Side-chain requirements of a minibinder against an antibiotic biosynthesis monooxygenase

A protein surface that mixes hydrocarbon with charge makes competing demands on a binder. Nonpolar groups are best covered closely enough to exclude water, whereas a charged group that loses its water needs a polar partner in exchange. The site examined here, on an antibiotic biosynthesis monooxygenase from Actinomycetota, posed this problem across both helices and strands. Because every conclusion about binding was drawn from modelled structures, the complexes and outcomes alike were computed, and nothing was measured.

The target sequence was: MFVNLVRFPALVEGREAAFVEWFERSNKVYRDFPGFVLRRLLRSADGSYAAVVEHASELTFMAMHTSPERQQMWDEVEPLLQGRPEPAFFEVVDEVLPESCSLEDRS

The starting design, a helical minibinder of 91 residues, was: SDLLTPLDVALYAIATVAFYKEDPDVGRQFLRSLVRKAKKSGYSYEDVLRNEREHAEELRRAGDLEGARAAREAVEEFKKIYAEWERRGGR

Co-folded model of the target and the binder:
């Protein structure tokens, strides 16, 4: 399992709603790539954004990241950002999940 | 598994070139990963180049002449990146 932790730069003022909407829409594109596992948008207490992107392998992530579809998504979000996202790459070395409980099951 | 196939090695090297063009620090991270994984799978540097060239030839034989040319150009770029990485004290 391969993880990219992305820190987004400051957003162009007044563009937060558009950025969140873009992220939601982009998930529909990224979920269709081979090896996709999950993608989460995070917001810190100071209002900055980050994302968690997980793939089955580094190779499947590289195929997605260099794709024309990814380039199109980047072209759409770039005007909303005051800089470039900062990636950090990790390999999953340990994980534990609940055996019998999820928030969706309890709703 | 952790072991790379010849095609995996070729694609990995091509992607390393692409990442390097965007940001050399990111490209070097992927180069270190490729070197480590290729060695673990029993591929020398010469084997990596051979696998890239074979991939370019497969594209040519399939009639993808533009893809074959791009893949061969990526071989030459990979060589430059690897040589620079070694000059910077690569391990």
């Amino acid at each position: 399992m391969f993880v990219n932790l992305v820190r987004f730069p400051a957003l162009v003022e007044g563009r937060e709603a558009a950025f969140v909407e873009w992220f939601e829409r982009s998930n529909k594109v990224y979920r269709d790539f081979p090896g996709f596992v999950l993608r989460r948008l995070l917001r810190s207490a100071d209002g900055s954004y980050a994302a968690v992107v997980e793939h089955a392998s580094e190779l499947t992530f590289m195929a997605m990241h260099t794709s024309p579809e990814r380039q199109q998504m980047w072209d759409e979000v770039e005007p909303l950002l005051q800089g470039r996202p900062e990636p950090a790459f990790f390999e999953v070395v340990d994980e534990v999940l609940p055996e019998s409980c999820s928030l969706e099951d309890r709703s | 598994s952790d072991l790379l196939t010849p095609l995996d090695v070729a694609l990995y090297a091509i992607a390393t070139v692409a990442f390097y063009k965007e940001d050399p620090d990111v490209g070097r991270q992927f180069l270190r990963s490729l070197v480590r994984k290729a060695k673990k799978s029993g591929y020398s540097y010469e084997d990596v180049l051979r696998n890239e060239r074979e991939h370019a030839e497969e594209l040519r034989r399939a009639g993808d002449l533009e893809g074959a040319r791009a893949a061969r150009e990526a071989v030459e770029e990979f060589k430059k990146i690897y040589a620079e990485w070694e000059r910077r004290g690569g391990r």

On the target, the helical part of the site comprised E58, L59, F61, M62, A63, H65, T66 and R70, and the strands contributed F2, P87, F89 and E91. A script chose the binder edits and applied them to the best design so far, called the template, against which each trial was judged. The starting design, which could not be placed reliably on the target, was the first template.

Trial 1 made the edits F19I/F30V, and computed binding went down. Aromatic rings on the binder's first and second helices gave way to smaller, branched side chains. Neither design adopted a dependable position on the target, so no contacts could account for the difference, and the starting design was kept.

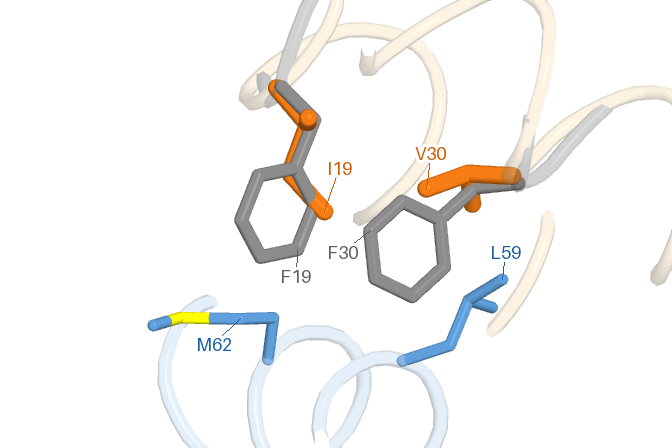
F19I/F30V near target L59 and M62, with the old binder laid onto the new pose, old side chains in gray, new ones in orange and target residues in blue. These views use one predicted model apiece and draw its polar contacts as dashes; the text follows the consensus of the predictions, so the two can differ.

In trial 2, D8E/A15Y was predicted to stabilize the complex greatly. A well-defined binding mode appeared, in which both new residues of the first helix met the target: E8 rested against L59, and Y15 lay across L59, M62, A63 and T66. A tyrosine ring can cover much more nonpolar surface than an alanine methyl group, and glutamate reaches one methylene further than aspartate. Either could have helped, since the two arrived together. This design became the template.

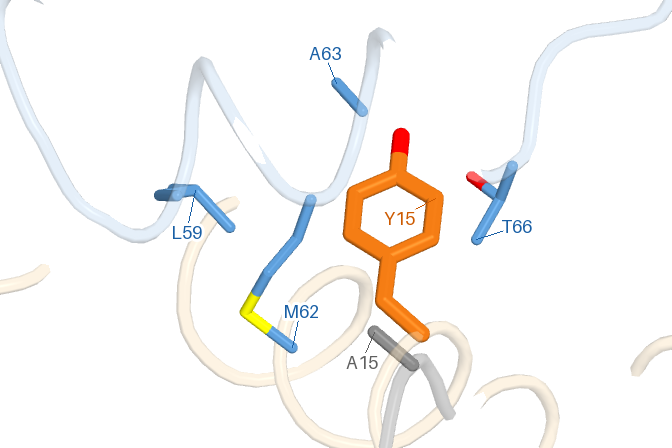
A15Y beside target residues L59, M62, A63 and T66.

With F19S/F30V in trial 3, the modelled interface deteriorated sharply. In the template, binder F19 had touched target F61, M62, H65 and T66, while binder F30 had bridged helix and strands through F2, E58, F61, M62 and F89. The variant could no longer be placed with confidence. A small polar serine and a short valine probably left too much of this surface uncovered, although the trial did not apportion the loss between them. Both phenylalanines were retained.

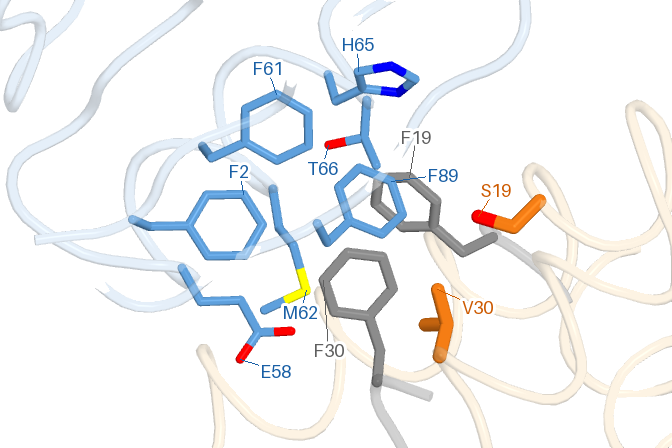
F19S/F30V with target residues F2, E58, F61, M62, H65, T66 and F89.

Trial 4 introduced T16I/A74E, which was predicted to be advantageous. Position 16 on the first helix only grazed target M62, whether as threonine or as isoleucine, and position 74 on the fourth helix had no persistent contact in either form. Binder F19 also lost its contact with F61. The contacts therefore did not explain the gain, which may have arisen within the binder, as both new residues suit a helix reasonably well. The pair was carried forward.

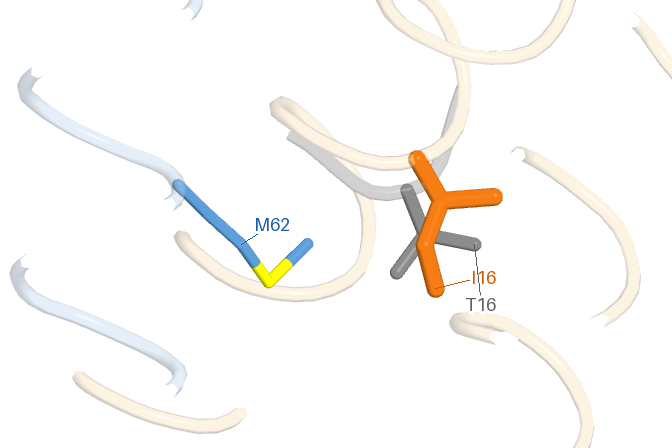
T16I next to target M62.

The single edit of trial 5, E22M, was predicted to make the design bind more tightly. Binder E22 had formed a hydrogen bond with target H65 and a salt bridge with R70, whereas methionine merely brushed H65, T66 and R70. Elsewhere, binder Q29 came into contact with F89. One possible reading is that the polar bonds had scarcely repaid the cost of taking water from a carboxylate, and that a flexible, neutral side chain let the binder settle closer to the strands. M22 joined the template.

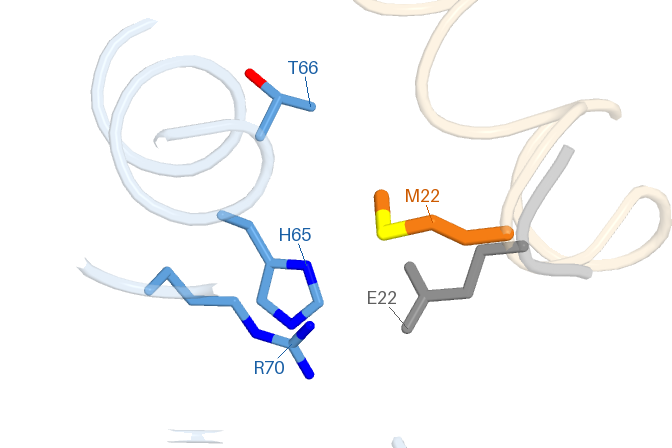
E22M among target residues H65, T66 and R70.

Computed binding fell in trial 6, which combined E8V/F19L. Valine still met target L59, leucine still met M62, H65 and T66, and binder M22 even gained a firmer contact with T66. The partners thus gave little account of the decline. Shorter reach at position 8 or a poorer fit at position 19 could have been responsible, and neither edit was adopted.

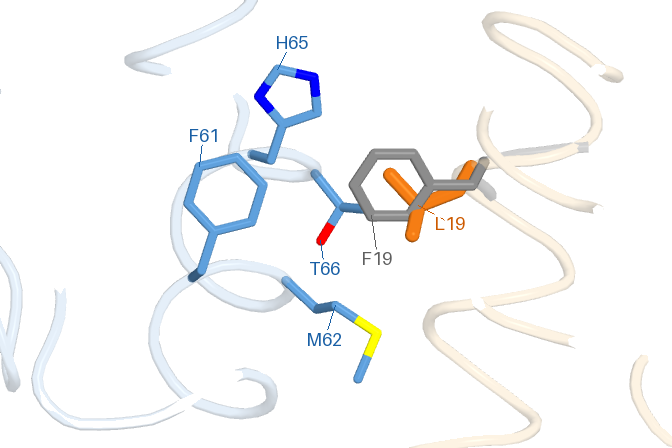
F19L with target residues F61, M62, H65 and T66.

I16L/F19L, in trial 7, was predicted to destabilize the complex severely. Position 16 remained at the fringe of target M62, and position 19 again kept M62, H65 and T66, so the contacts left this result unexplained as well. F19L had now appeared in two unfavorable pairs, which cast suspicion on it without isolating it. The larger loss here might have reflected the altered branching at position 16. The template was unchanged.

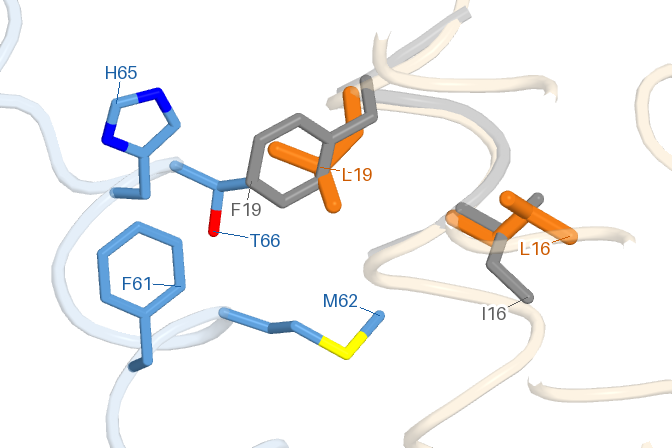
I16L/F19L near target residues F61, M62, H65 and T66.

Trial 8 paired F19I/V26A and was predicted to be tolerated, with no clear change in either direction. Isoleucine preserved the contacts of binder position 19 with target M62, H65 and T66, and alanine on the second helix still reached F89. An aromatic ring was apparently not essential at position 19, at least alongside A26. The contrast with the leucine variants suggested that shape mattered, although the accompanying edits differed. As it offered no gain, the pair was not taken up.

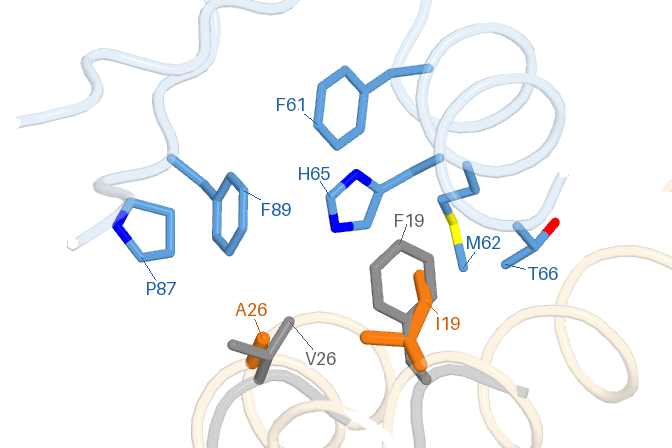
F19I/V26A with target residues F61, M62, H65, T66, P87 and F89.

In trial 9, the F19Y variant was predicted to bind more weakly. The tyrosine formed a hydrogen bond with target H65 and stayed against H65 and T66, and binder M22 gained contact with T66, but position 19 no longer reached M62. Accommodating the hydroxyl may have drawn the ring away from the methionine, trading nonpolar burial for a bond that water could equally supply. F19 stayed in the template.

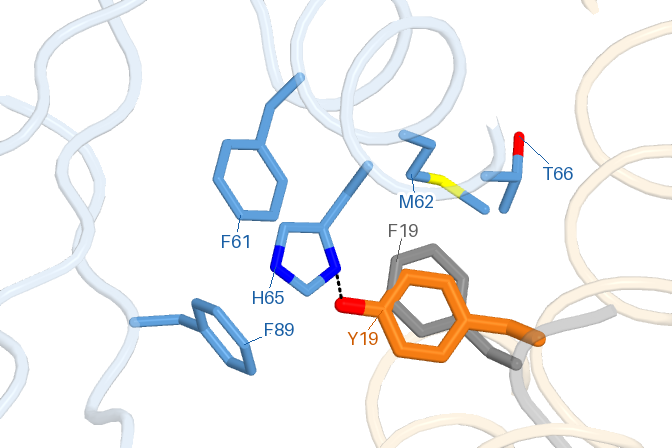
F19Y beside target residues F61, M62, H65, T66 and F89.

Trial 10 tested Y15A alone, and computed binding dropped steeply. Without the ring that had spanned target L59, M62, A63 and T66, the binder had no reliable placement. This reversal isolated one of the edits of trial 2 and showed that E8 could not sustain the modelled complex without Y15, even with the later gains in place. A methyl group was presumably too small to cover this face of the helix, and the tyrosine was kept.

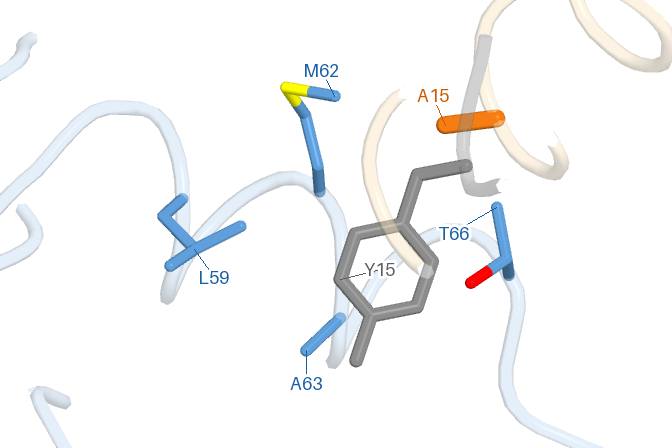
Y15A facing target residues L59, M62, A63 and T66.

A18L/F30Y, the pair in trial 11, was predicted to be highly damaging. Binder position 18 touched target T66 before and after the edit. Y30 kept E58, F61, M62 and F89 but lost F2. A hydroxyl may have been unwelcome among the target's aromatic rings, or leucine may have crowded a space suited to alanine. The two effects could not be separated, and both edits were discarded.

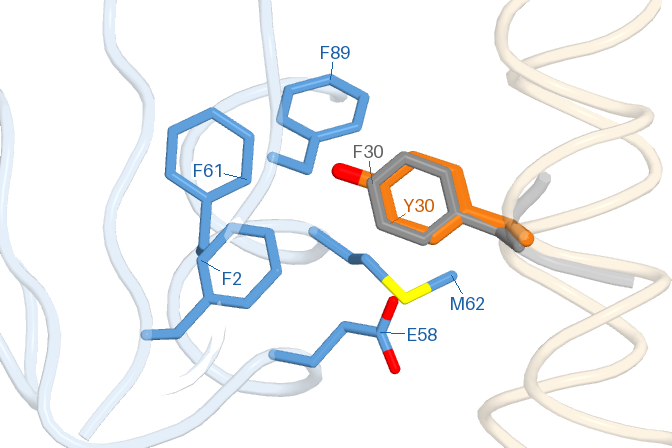
F30Y with target residues F2, E58, F61, M62 and F89.

F30I followed in trial 12, where the modelled interface deteriorated markedly. Isoleucine retained target M62 and F89 but gave up F2, E58 and F61. Since the side chain was still nonpolar and nothing else had been edited, hydrophobicity alone was evidently insufficient. The length and flat face of phenylalanine seemed necessary to reach the rings of F2 and F61, and F30 was retained.

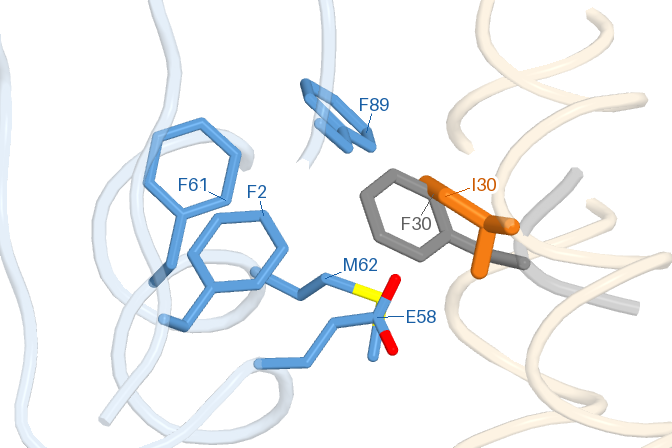
F30I among target residues F2, E58, F61, M62 and F89.

In trial 13, L11P/M22V was predicted to weaken binding greatly. Binder position 11 stayed in marginal contact with target L59, while V22 exchanged the light contacts with H65, T66 and R70 for an equally light one with R84. Binder D2 also came close to the like-charged target E91. Proline lacks a backbone amide hydrogen and could have distorted the first helix, but the shorter valine and the charge repulsion were also plausible contributors. The variant was set aside.

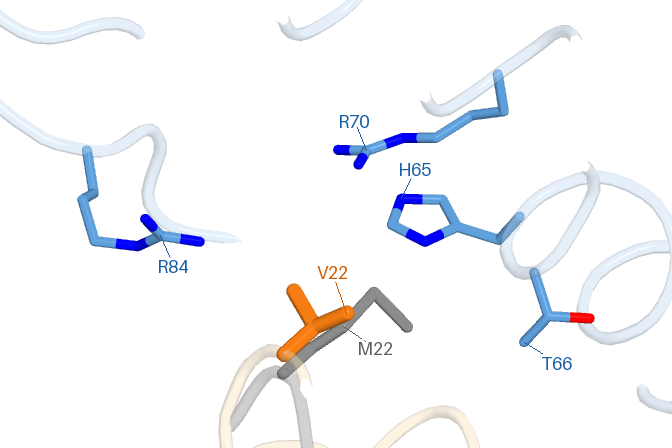
M22V with target residues H65, T66, R70 and R84.

Trial 14 applied Y15V/K37Y and produced a large fall in computed binding. In the template, Y15 had covered target L59, M62, A63 and T66, and K37 on the second helix had formed salt bridges with E58 and E91. The variant had no trustworthy binding mode. Losing the ring might have sufficed, as it had with Y15A, so the cost of removing the lysine's charge remained uncertain. Neither edit was kept.

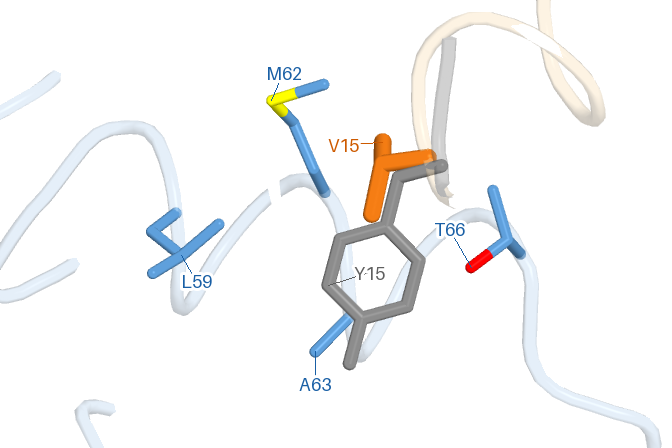
Y15V near target L59, M62, A63 and T66, with the variant laid onto the earlier design's pose.

F30V alone, in trial 15, was predicted to be strongly destabilizing. Like isoleucine, valine touched only target M62 and F89, abandoning F2, E58 and F61, which supported the inference that this position needed reach. The binder nevertheless held a defined position, as it had not in trial 3. F19S had perhaps added to that earlier loss, although the templates differed. The present template stood.

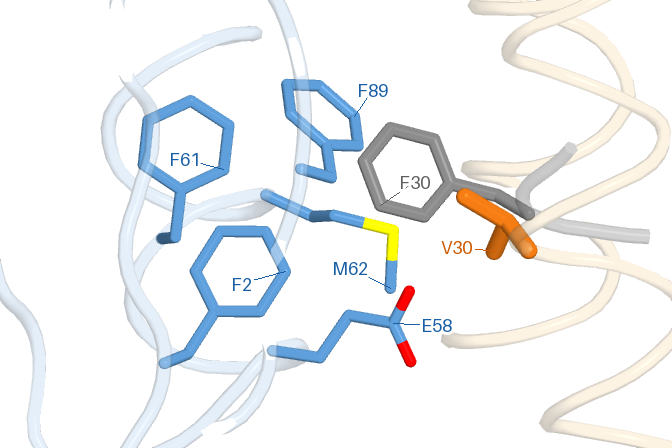
F30V with target residues F2, E58, F61, M62 and F89.

The Y12F/F30Y variant of trial 16 was predicted to bind far more weakly. Binder Y12 had made a hydrogen bond to target E58 while lying against E58, L59 and M62. With its hydroxyl removed and another added to the ring at position 30, no credible placement remained. F30Y had left a defined complex in trial 11, which hinted that the bond from Y12 helped to anchor the binder, though Y12F was not tested alone. Both edits were rejected.

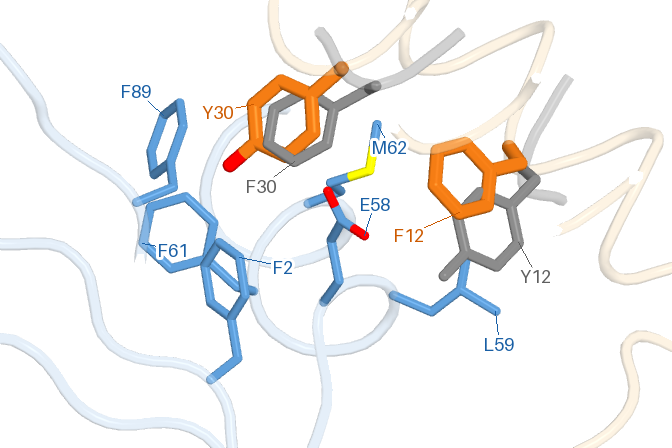
Y12F/F30Y among target residues F2, E58, L59, F61, M62 and F89.

Trial 17 brought together E8V/Y15W, and computed binding went down substantially. The template's E8 contact with target L59 and the Y15 contacts with L59, M62, A63 and T66 gave way to an indeterminate placement. E8V had been compatible with a defined complex in trial 6, making tryptophan the likelier cause. Its wider indole may not have fitted where tyrosine did. The template was again retained.

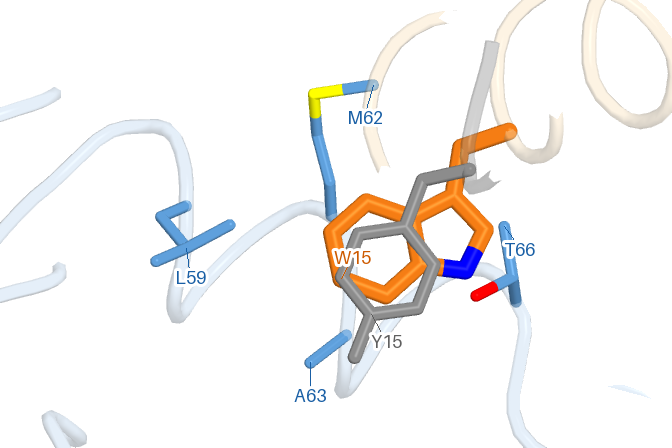
Y15W beside target residues L59, M62, A63 and T66.

The best design overall was therefore that of trial 5, carrying D8E/A15Y/T16I/E22M/A74E. It had a confidently modelled interface and was predicted to bind far more tightly than the starting design.

Its sequence was: SDLLTPLEVALYAIYIVAFYKMDPDVGRQFLRSLVRKAKKSGYSYEDVLRNEREHAEELRRAGDLEGARAAREEVEEFKKIYAEWERRGGR

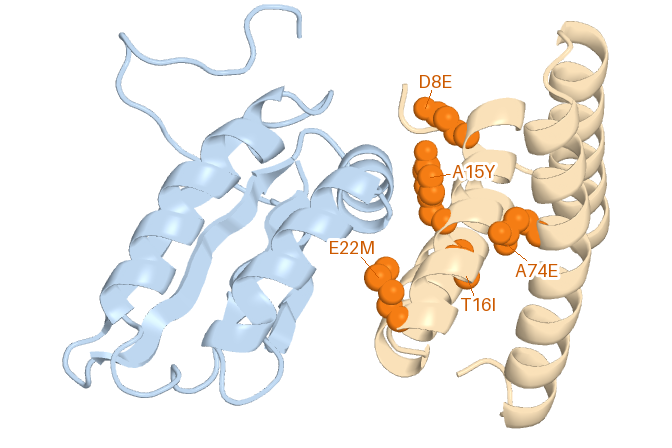
The whole final complex, with the target in pale blue, the binder in pale orange and side chains that differ from the start as orange spheres.

Taken together, the predictions favored aromatic side chains of particular shapes gathered around target M62. The strongest evidence was for tyrosine at binder position 15, covering L59, M62, A63 and T66, and phenylalanine at position 30, joining the target helix to F2 and F89 on the strands. Position 19 was best served by a nonpolar residue against M62, H65 and T66, either phenylalanine or, together with A26, isoleucine. Methionine was preferred to glutamate at position 22, despite the salt bridge forfeited.

Around this core, the favored design met target E58 with hydrogen bonds from binder Y12 and S33 and a salt bridge from K37, and met E91 with the positive charges of R36 and K37. Binder E8 lay against L59, A18 against T66, and V26 and Q29 against F89, although none of these surrounding positions was tested singly. The predictions argued against alanine at position 15, short branched residues at position 30 and tyrosine at position 19. On the weaker evidence of paired edits, they also discouraged valine or tryptophan at position 15, leucine at position 19, tyrosine at position 30, proline within the first helix and the removal of polar partners for the target's glutamates.